A minibinder for a HotDog ACOT-type domain

A valine lay exposed on a strand of our target, a HotDog ACOT-type domain-containing protein, with the starting minibinder gathered around it. All the structures and outcomes here came from computation, and none was measured.

The target sequence was: MSDGTPTDQHQAQPDMAHPDMEGGPALRTIAMPADTNPNGDIFGGWLLSQMDLAGGVAALRRAGGRVATVGIEAMTFHKPVYVGDEVSCFAHVTKVGRTSIRVRVETWVRRQRSAGEAIKVTEGVFTYVAIGEDRRPREVPPE

The 63-residue binder began as: MPLTDEEVEEVLEELKKENPKLYGDIENNYRASLMVIAAADQSETKEEFKEFLDRSFKFYFGQ

In silico complex, binder last:
């Protein structure tokens, strides 16, 4: 584990684990009416794009440069997102290959007018490849 | 352990034979080439490599 928290040496953290405040979300925004489909629901494609952006930021920082998305898997939509929700996307690099980076992305919301706890609404795994200025694959730097 | 170049080529030949519509033009597609590289990087077995490619190609190129 552990991005500098000594308590993380204990146990597996199931779906109930709240995201660590350490480092904060890769992306935080408010879901707006413009992000809805014609039925007034927050568009799943919009949410997927926010998660991809969040994962891409984490991958870009790990790669030290441009990345391209090449895989999306294990997407789970637990709960809907509503207009007015504070949407936070958390991204954690989970595996680094020679030129590729795998990132777990979780989306948590705080409902409008709520002082309550954030709830996890979506999660998925995004894979990126580091690319150079010529758009060819580039090695991910060590560590 | 990552897959060897020979193992990757063997799986790609199998995929092209099994589903030429989906995999037949892999060498001429930029995103497909990146997907193969990532699948090889992220997989420890031929089965994982095939599964990665199947999900990625169906997502981006599937009909």
């Amino acid at each position: 584990m552990s991005d500098g928290t000594p308590t993380d040496q204990h146990q597996a953290q199931p779906d109930m684990a709240h995201p660590d405040m350490e480092g904060g979300p890769a992306l935080r925004t408010i879901a707006m009416p413009a992000d809805t489909n014609p039925n007034g629901d927050i568009f799943g494609g919009w949410l997927l794009s926010q998660m991809d952006l969040a994962g891409g930021v984490a991958a870009l920082r790990r790669a030290g440069g441009r990345v391209a998305t090449v895989g999306i898997e294990a997407m789970t939509f637990h709960k809907p997102v509503y207009v007015g929700d504070e949407v936070s996307c958390f991204a954690h690099v989970t595996k680094v290959g020679r030129t590729s980076i795998r990132v777990r992305v979780e989306t948590w919301v705080r409902r409008q007018r709520s002082a309550g706890e954030a709830i996890k609404v979506t999660e998925g795994v995004f894979t990126y490849v580091a690319i150079g200025e010529d758009r060819r694959p580039r090695e991910v730097p060590p560590e | 352990m990552p897959l060897t170049d020979e193992e990757v080529e063997e799986v790609l030949e199998e995929l092209k034979k099994e589903n030429p519509k989906l995999y037949g033009d892999i060498e001429n597609n930029y995103r497909a080439s990146l997907m193969v590289i990532a699948a090889a990087d992220q997989s420890e077995t031929k089965e994982e490599f095939k599964e990665f490619l199947d999900r990625s190609f169906k997502f981006y190129f599937g009909q």

That valine was Val70, met by the binder's third and fourth helices. The third also reached the target's Gly97–Thr99 loop and the loop bearing Arg135 and Pro137. Each variant was made from, and compared with, the best design so far, which we call the reference. Substitutions always name binder residues.

Asp41Lys was predicted to bind far worse. The aspartate, on helix 3, had hydrogen-bonded to the backbone of the target's Arg98, Thr99 and Ser100, and to the latter two side chains. The variant gave no reliable pose, probably because lysine cannot accept those bonds.

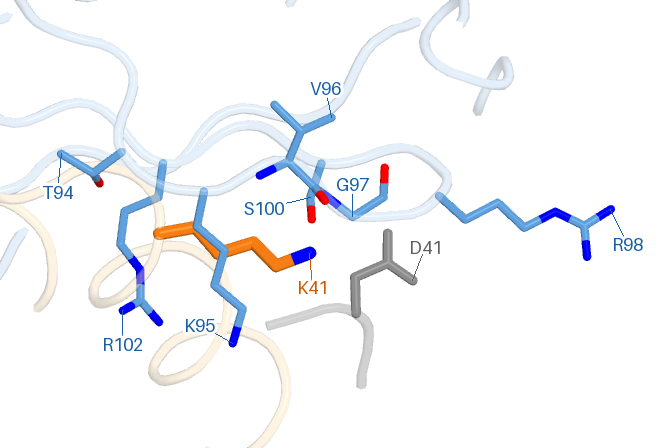
Asp41Lys overlaid on the earlier pose near target Gly97, Arg98 and Ser100, with the old side chain gray, the new one orange and target residues blue. Throughout, dashed lines are the polar contacts of just the one model drawn; the discussion ignores those that don't recur across predictions.

Gln42Arg was expected to hurt badly. This helix 3 glutamine had rested against the target's Lys95, Ser100 and Arg102 and hydrogen-bonded with each. With arginine the binder could not be placed with certainty, perhaps reflecting extra length and positive charge between basic residues.

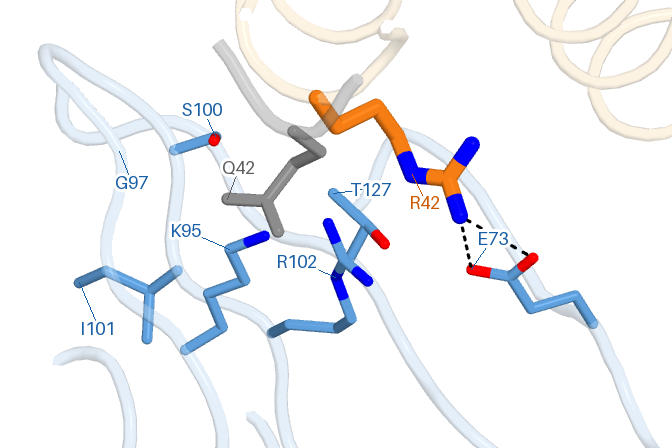
Gln42Arg near target Lys95, Ser100 and Arg102.

Together, Leu34Asp, Phe52Ser and Phe59Glu were predicted to be very damaging. Leu34, on helix 3, had covered the target's Val70, Val129 and Pro137, while on helix 4 Phe52 met target Thr127 and Phe59 met target Ile72. No dependable complex emerged. Losing so much nonpolar surface was a likely cause, though no single substitution could be blamed.

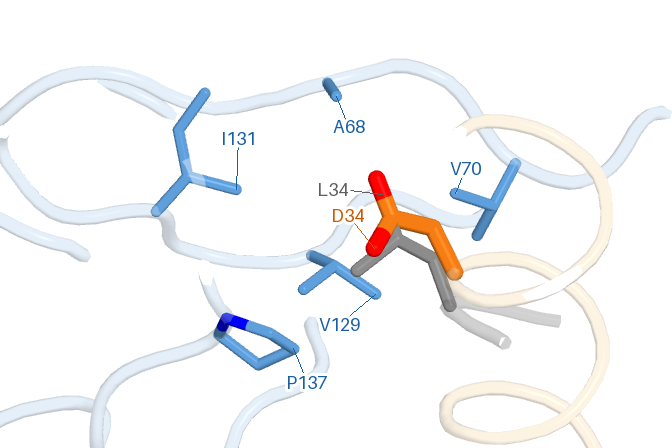
Leu34Asp near target Val70, Val129 and Pro137.

With Gln42Asn, the design was predicted to bind worse. The shorter amide kept a hydrogen bond to target Ser100 and still touched Arg102, but lost its bond to Arg102 and its contact with Lys95. Reach seemed to matter.

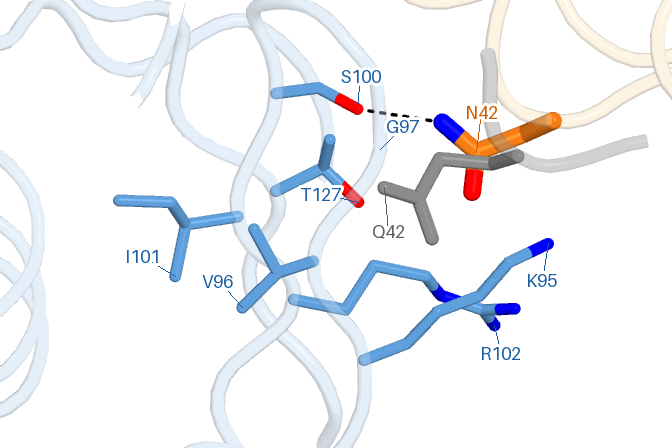
Gln42Asn near target Lys95, Ser100 and Arg102.

Gln42Tyr was predicted to bind much worse. The glutamine's network with target Lys95, Ser100 and Arg102 gave way to an uncertain pose. A rigid ring was presumably a poor stand-in for a flexible amide that both donates and accepts hydrogen bonds.

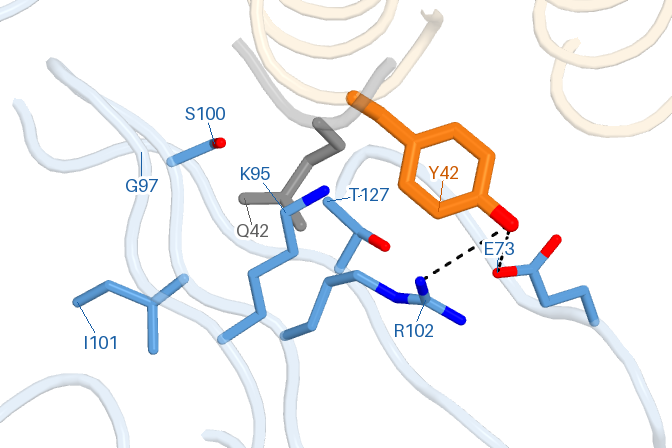
Gln42Tyr near target Lys95, Ser100 and Arg102.

Glu44Lys was expected to hurt. This binder loop residue had no lasting contact with the target, yet the variant lacked a trustworthy pose. The contacts did not explain this, although reversing a charge near the target's basic residues might have contributed.

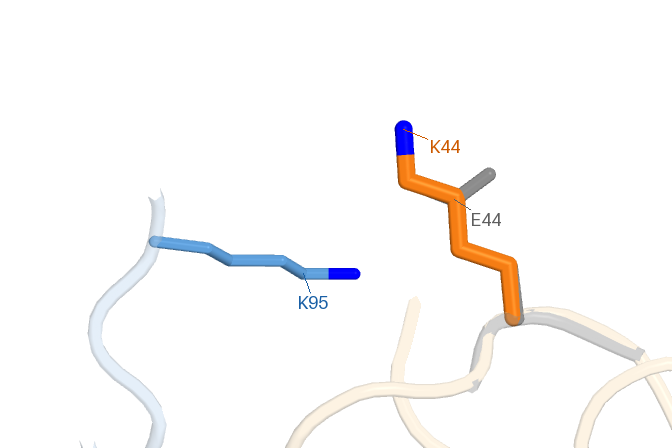
Glu44Lys overlaid on the earlier pose near target Lys95.

Phe59Trp was predicted to bind better, and became the reference. Phenylalanine had touched only target Ile72, whereas tryptophan lay along Thr69, Val70, Gly71 and Ile72. Glycine leaves a strand's surface open, which plausibly suited the broader ring.

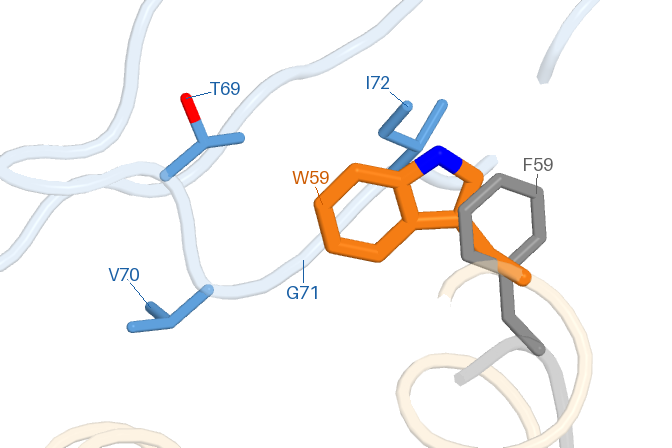
Phe59Trp beside target Thr69, Val70, Gly71 and Ile72.

The combination of Leu12Val, Ile37Leu and Asp41Glu was predicted to be advantageous, and all three were carried forward. Position 12, on helix 1, stayed off the interface. On helix 3, Leu37 kept isoleucine's contact with target Pro137 and added Thr99. Glu41 preserved the aspartate's hydrogen bonds, while its packing shifted from Gly97, Arg98 and Ser100 to Arg98 and Thr99. Elsewhere, binder Leu34 left target Ile131, and binder Arg55 stopped pressing against target Glu73. A closer fit around Thr99 may have helped, but the credit belonged to the group.

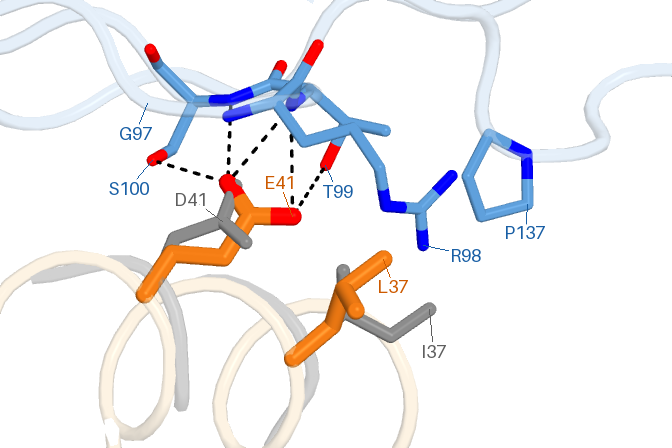
Asp41Glu and Ile37Leu near target Arg98, Thr99, Ser100 and Pro137.

Leu34Phe was predicted to be severely damaging. The ring touched target Ile131 and Pro137 but gave up leucine's contacts with Val70 and Val129. Binder Tyr30 also lost its hydrogen bond and packing with target Arg135, and Trp59 left target Gly71. The larger side chain apparently disturbed the fit around it.

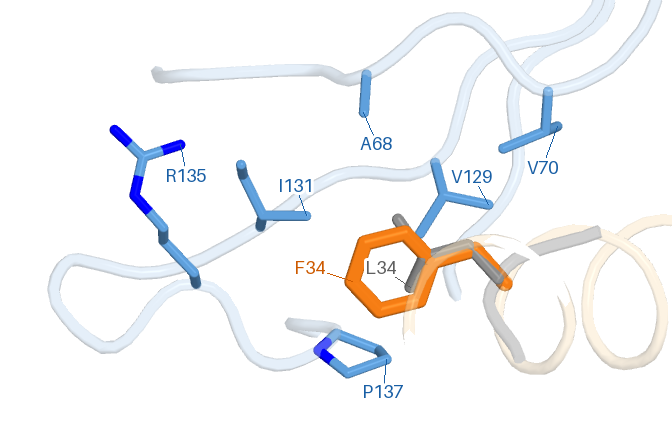
Leu34Phe near target Val70, Val129, Ile131 and Pro137.

A variant carrying Arg31Gln, Met35Leu and Glu41Asp was predicted to bind far worse. Locally, these helix 3 residues changed little. Gln31 kept arginine's bond to the backbone of target Thr69, Leu35 still touched Val70, and Asp41 resumed its original contacts. On helix 4, however, Ser56 lost its hydrogen bond to the target's Val70 backbone, and Trp59 came away from Thr69 and Val70. That loosening could explain the result, though it could not be traced to one substitution.

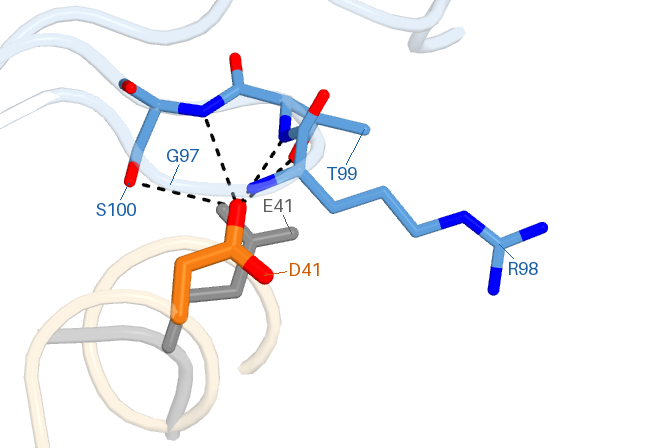
Glu41Asp near target Gly97, Arg98, Thr99 and Ser100.

Asp25Lys was predicted to be tolerated, with essentially no change, so the reference stood. Neither residue at this helix 2 position made steady contact with the target, although binder Arg55 regained its packing against target Glu73.

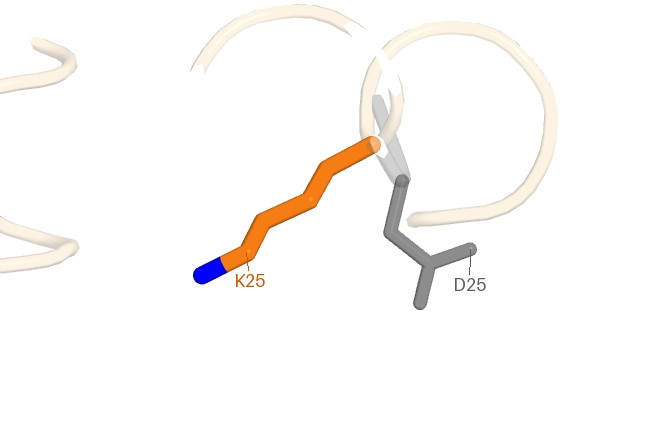
Asp25Lys, with no target residue close enough to be drawn.

Glu41Tyr, Ser56Ile and Trp59Asn together were expected to hurt greatly. They removed the carboxylate at the target's Arg98–Ser100 turn, the hydroxyl bonded to its Val70 backbone, and the ring lying along that strand. No convincing pose remained, and any of these losses might have been responsible.

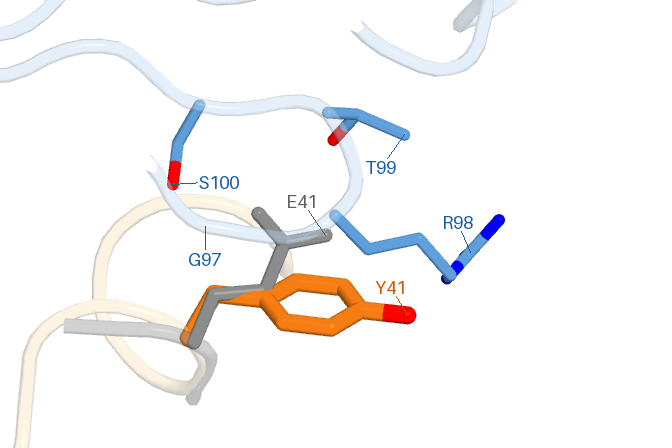
Glu41Tyr overlaid on the earlier pose near target Arg98, Thr99 and Ser100.

Trp59Phe was predicted to bind worse. Phenylalanine touched target Leu48 and Ile72 but no longer covered Thr69 through Gly71, and binder Ala38 lost a contact with target Val70. This reversal supported the value of the larger ring.

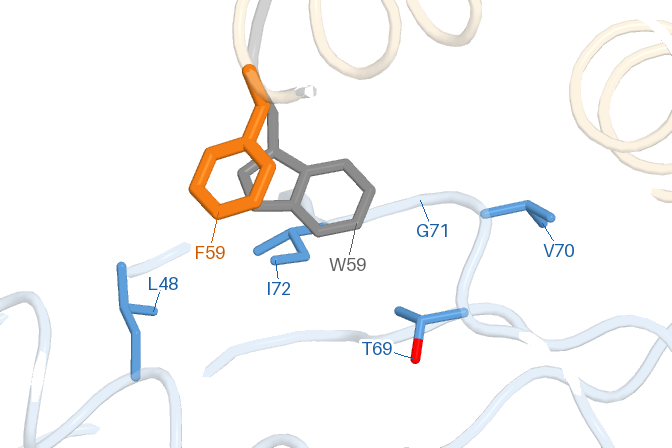
Trp59Phe near target Leu48, Thr69, Val70, Gly71 and Ile72.

Asp54Lys was expected to help, and this variant became the reference. The helix 4 position had no steady target contact before or after, but its neighbor Arg55 now leaned against target Glu73, its salt-bridge partner. Removing the adjacent acid might have freed the arginine. Still, Asp25Lys had produced the same contact without benefit, so the contacts alone did not explain the gain.

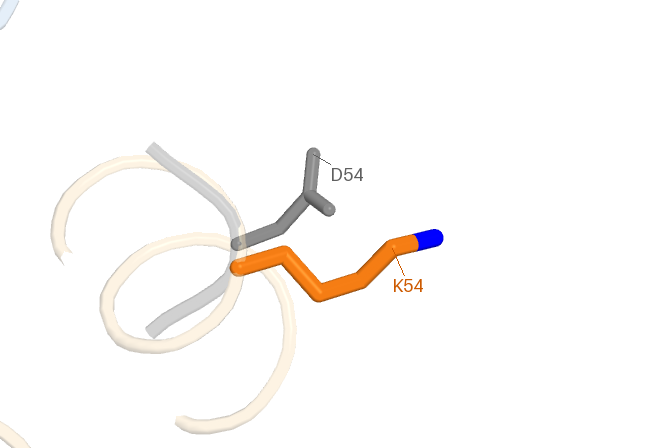
Asp54Lys, with no target residue close enough to be drawn.

With Arg31Tyr, Ala38Leu and Ser56Tyr, the binder was predicted to bind much worse. Arg31 and Ser56 had bonded to the backbone of target Thr69 and Val70 respectively, and Ala38, on helix 3, had sat against Val70. The variant could not be reliably positioned. Crowding was a reasonable guess, since two small residues beside the strand had become large.

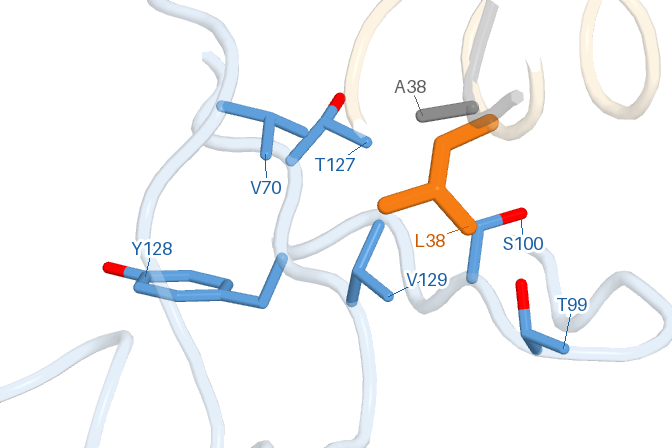
Ala38Leu overlaid on the earlier pose near target Val70, Thr127 and Val129.

Tyr30Arg, Leu34Glu and Phe52Ile were jointly predicted to be highly damaging. Arg30 kept the hydrogen bond to target Arg135's backbone but lost tyrosine's packing against that residue. Glu34 only grazed the patch of Val70, Val129 and Pro137 that leucine had covered, and Ile52 met target Glu73 in place of Thr127. A charge on that nonpolar patch was a plausible cost, though it was not tested alone.

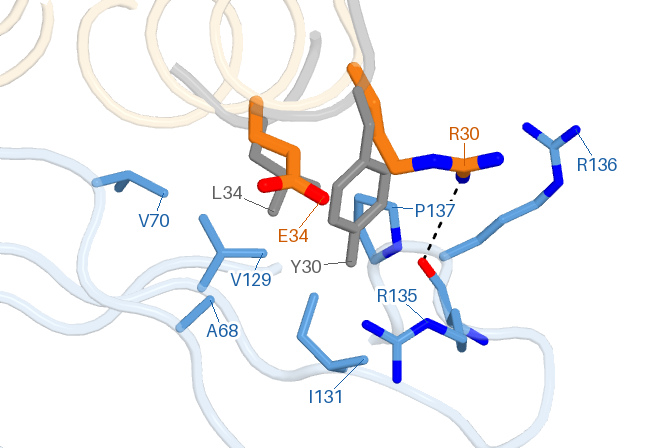
Leu34Glu and Tyr30Arg near target Val70, Val129, Arg135 and Pro137.

Leu34Tyr was predicted to bind worse. Tyrosine kept leucine's contacts, added target Ala68, Ile131 and Arg135, and hydrogen-bonded to the Arg135 backbone. Binder Tyr30, however, lost its own bond there. As with phenylalanine, a ring at position 34 seemed to interfere with Tyr30, and touching more of the target did not compensate.

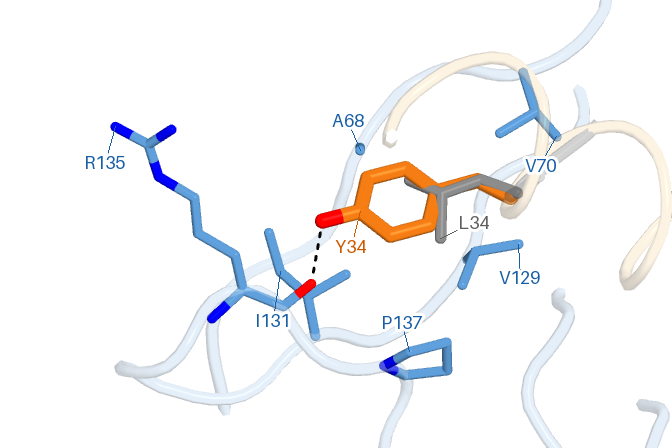
Leu34Tyr near target Ala68, Val70, Val129, Ile131, Arg135 and Pro137.

The best design overall therefore carried Leu12Val, Ile37Leu, Asp41Glu, Asp54Lys and Phe59Trp. It was predicted to bind far better than the start, with a confidently modelled interface.

Its sequence was: MPLTDEEVEEVVEELKKENPKLYGDIENNYRASLMVLAAAEQSETKEEFKEFLKRSFKWYFGQ

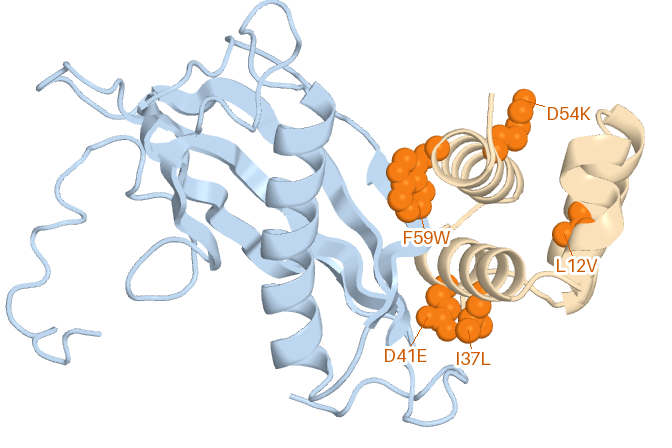
The final complex, with the target pale blue, the binder pale orange and side chains that differ from the start shown as orange spheres.

So what did this target want? At its Arg98–Ser100 turn, the predictions favored a carboxylate at binder position 41. The best design used glutamate alongside Leu37, though glutamate's advantage over aspartate was never isolated. Next door, they favored glutamine at 42, long enough to link target Lys95, Ser100 and Arg102. Over the target's Val70, Val129 and Pro137 they favored leucine at 34, and along its Thr69–Ile72 strand, tryptophan at 59.

The supporting positions were only changed in groups, so the case for each was weaker. The favored design kept binder Tyr30, Arg31 and Ser56 bonded to target backbone, Met35 and the small Ala38 against target Val70, and Phe52 against target Thr127. Binder Arg55, never substituted, paired with target Glu73, and lysine was preferred to aspartate beside it at 54.

The predictions argued against lysine at binder position 41 or 44, against arginine, tyrosine or a shorter amide at 42, and against aromatic rings at 34. More tentatively, they discouraged acids on the target's nonpolar patch and bulky replacements for the small binder residues facing its Val70.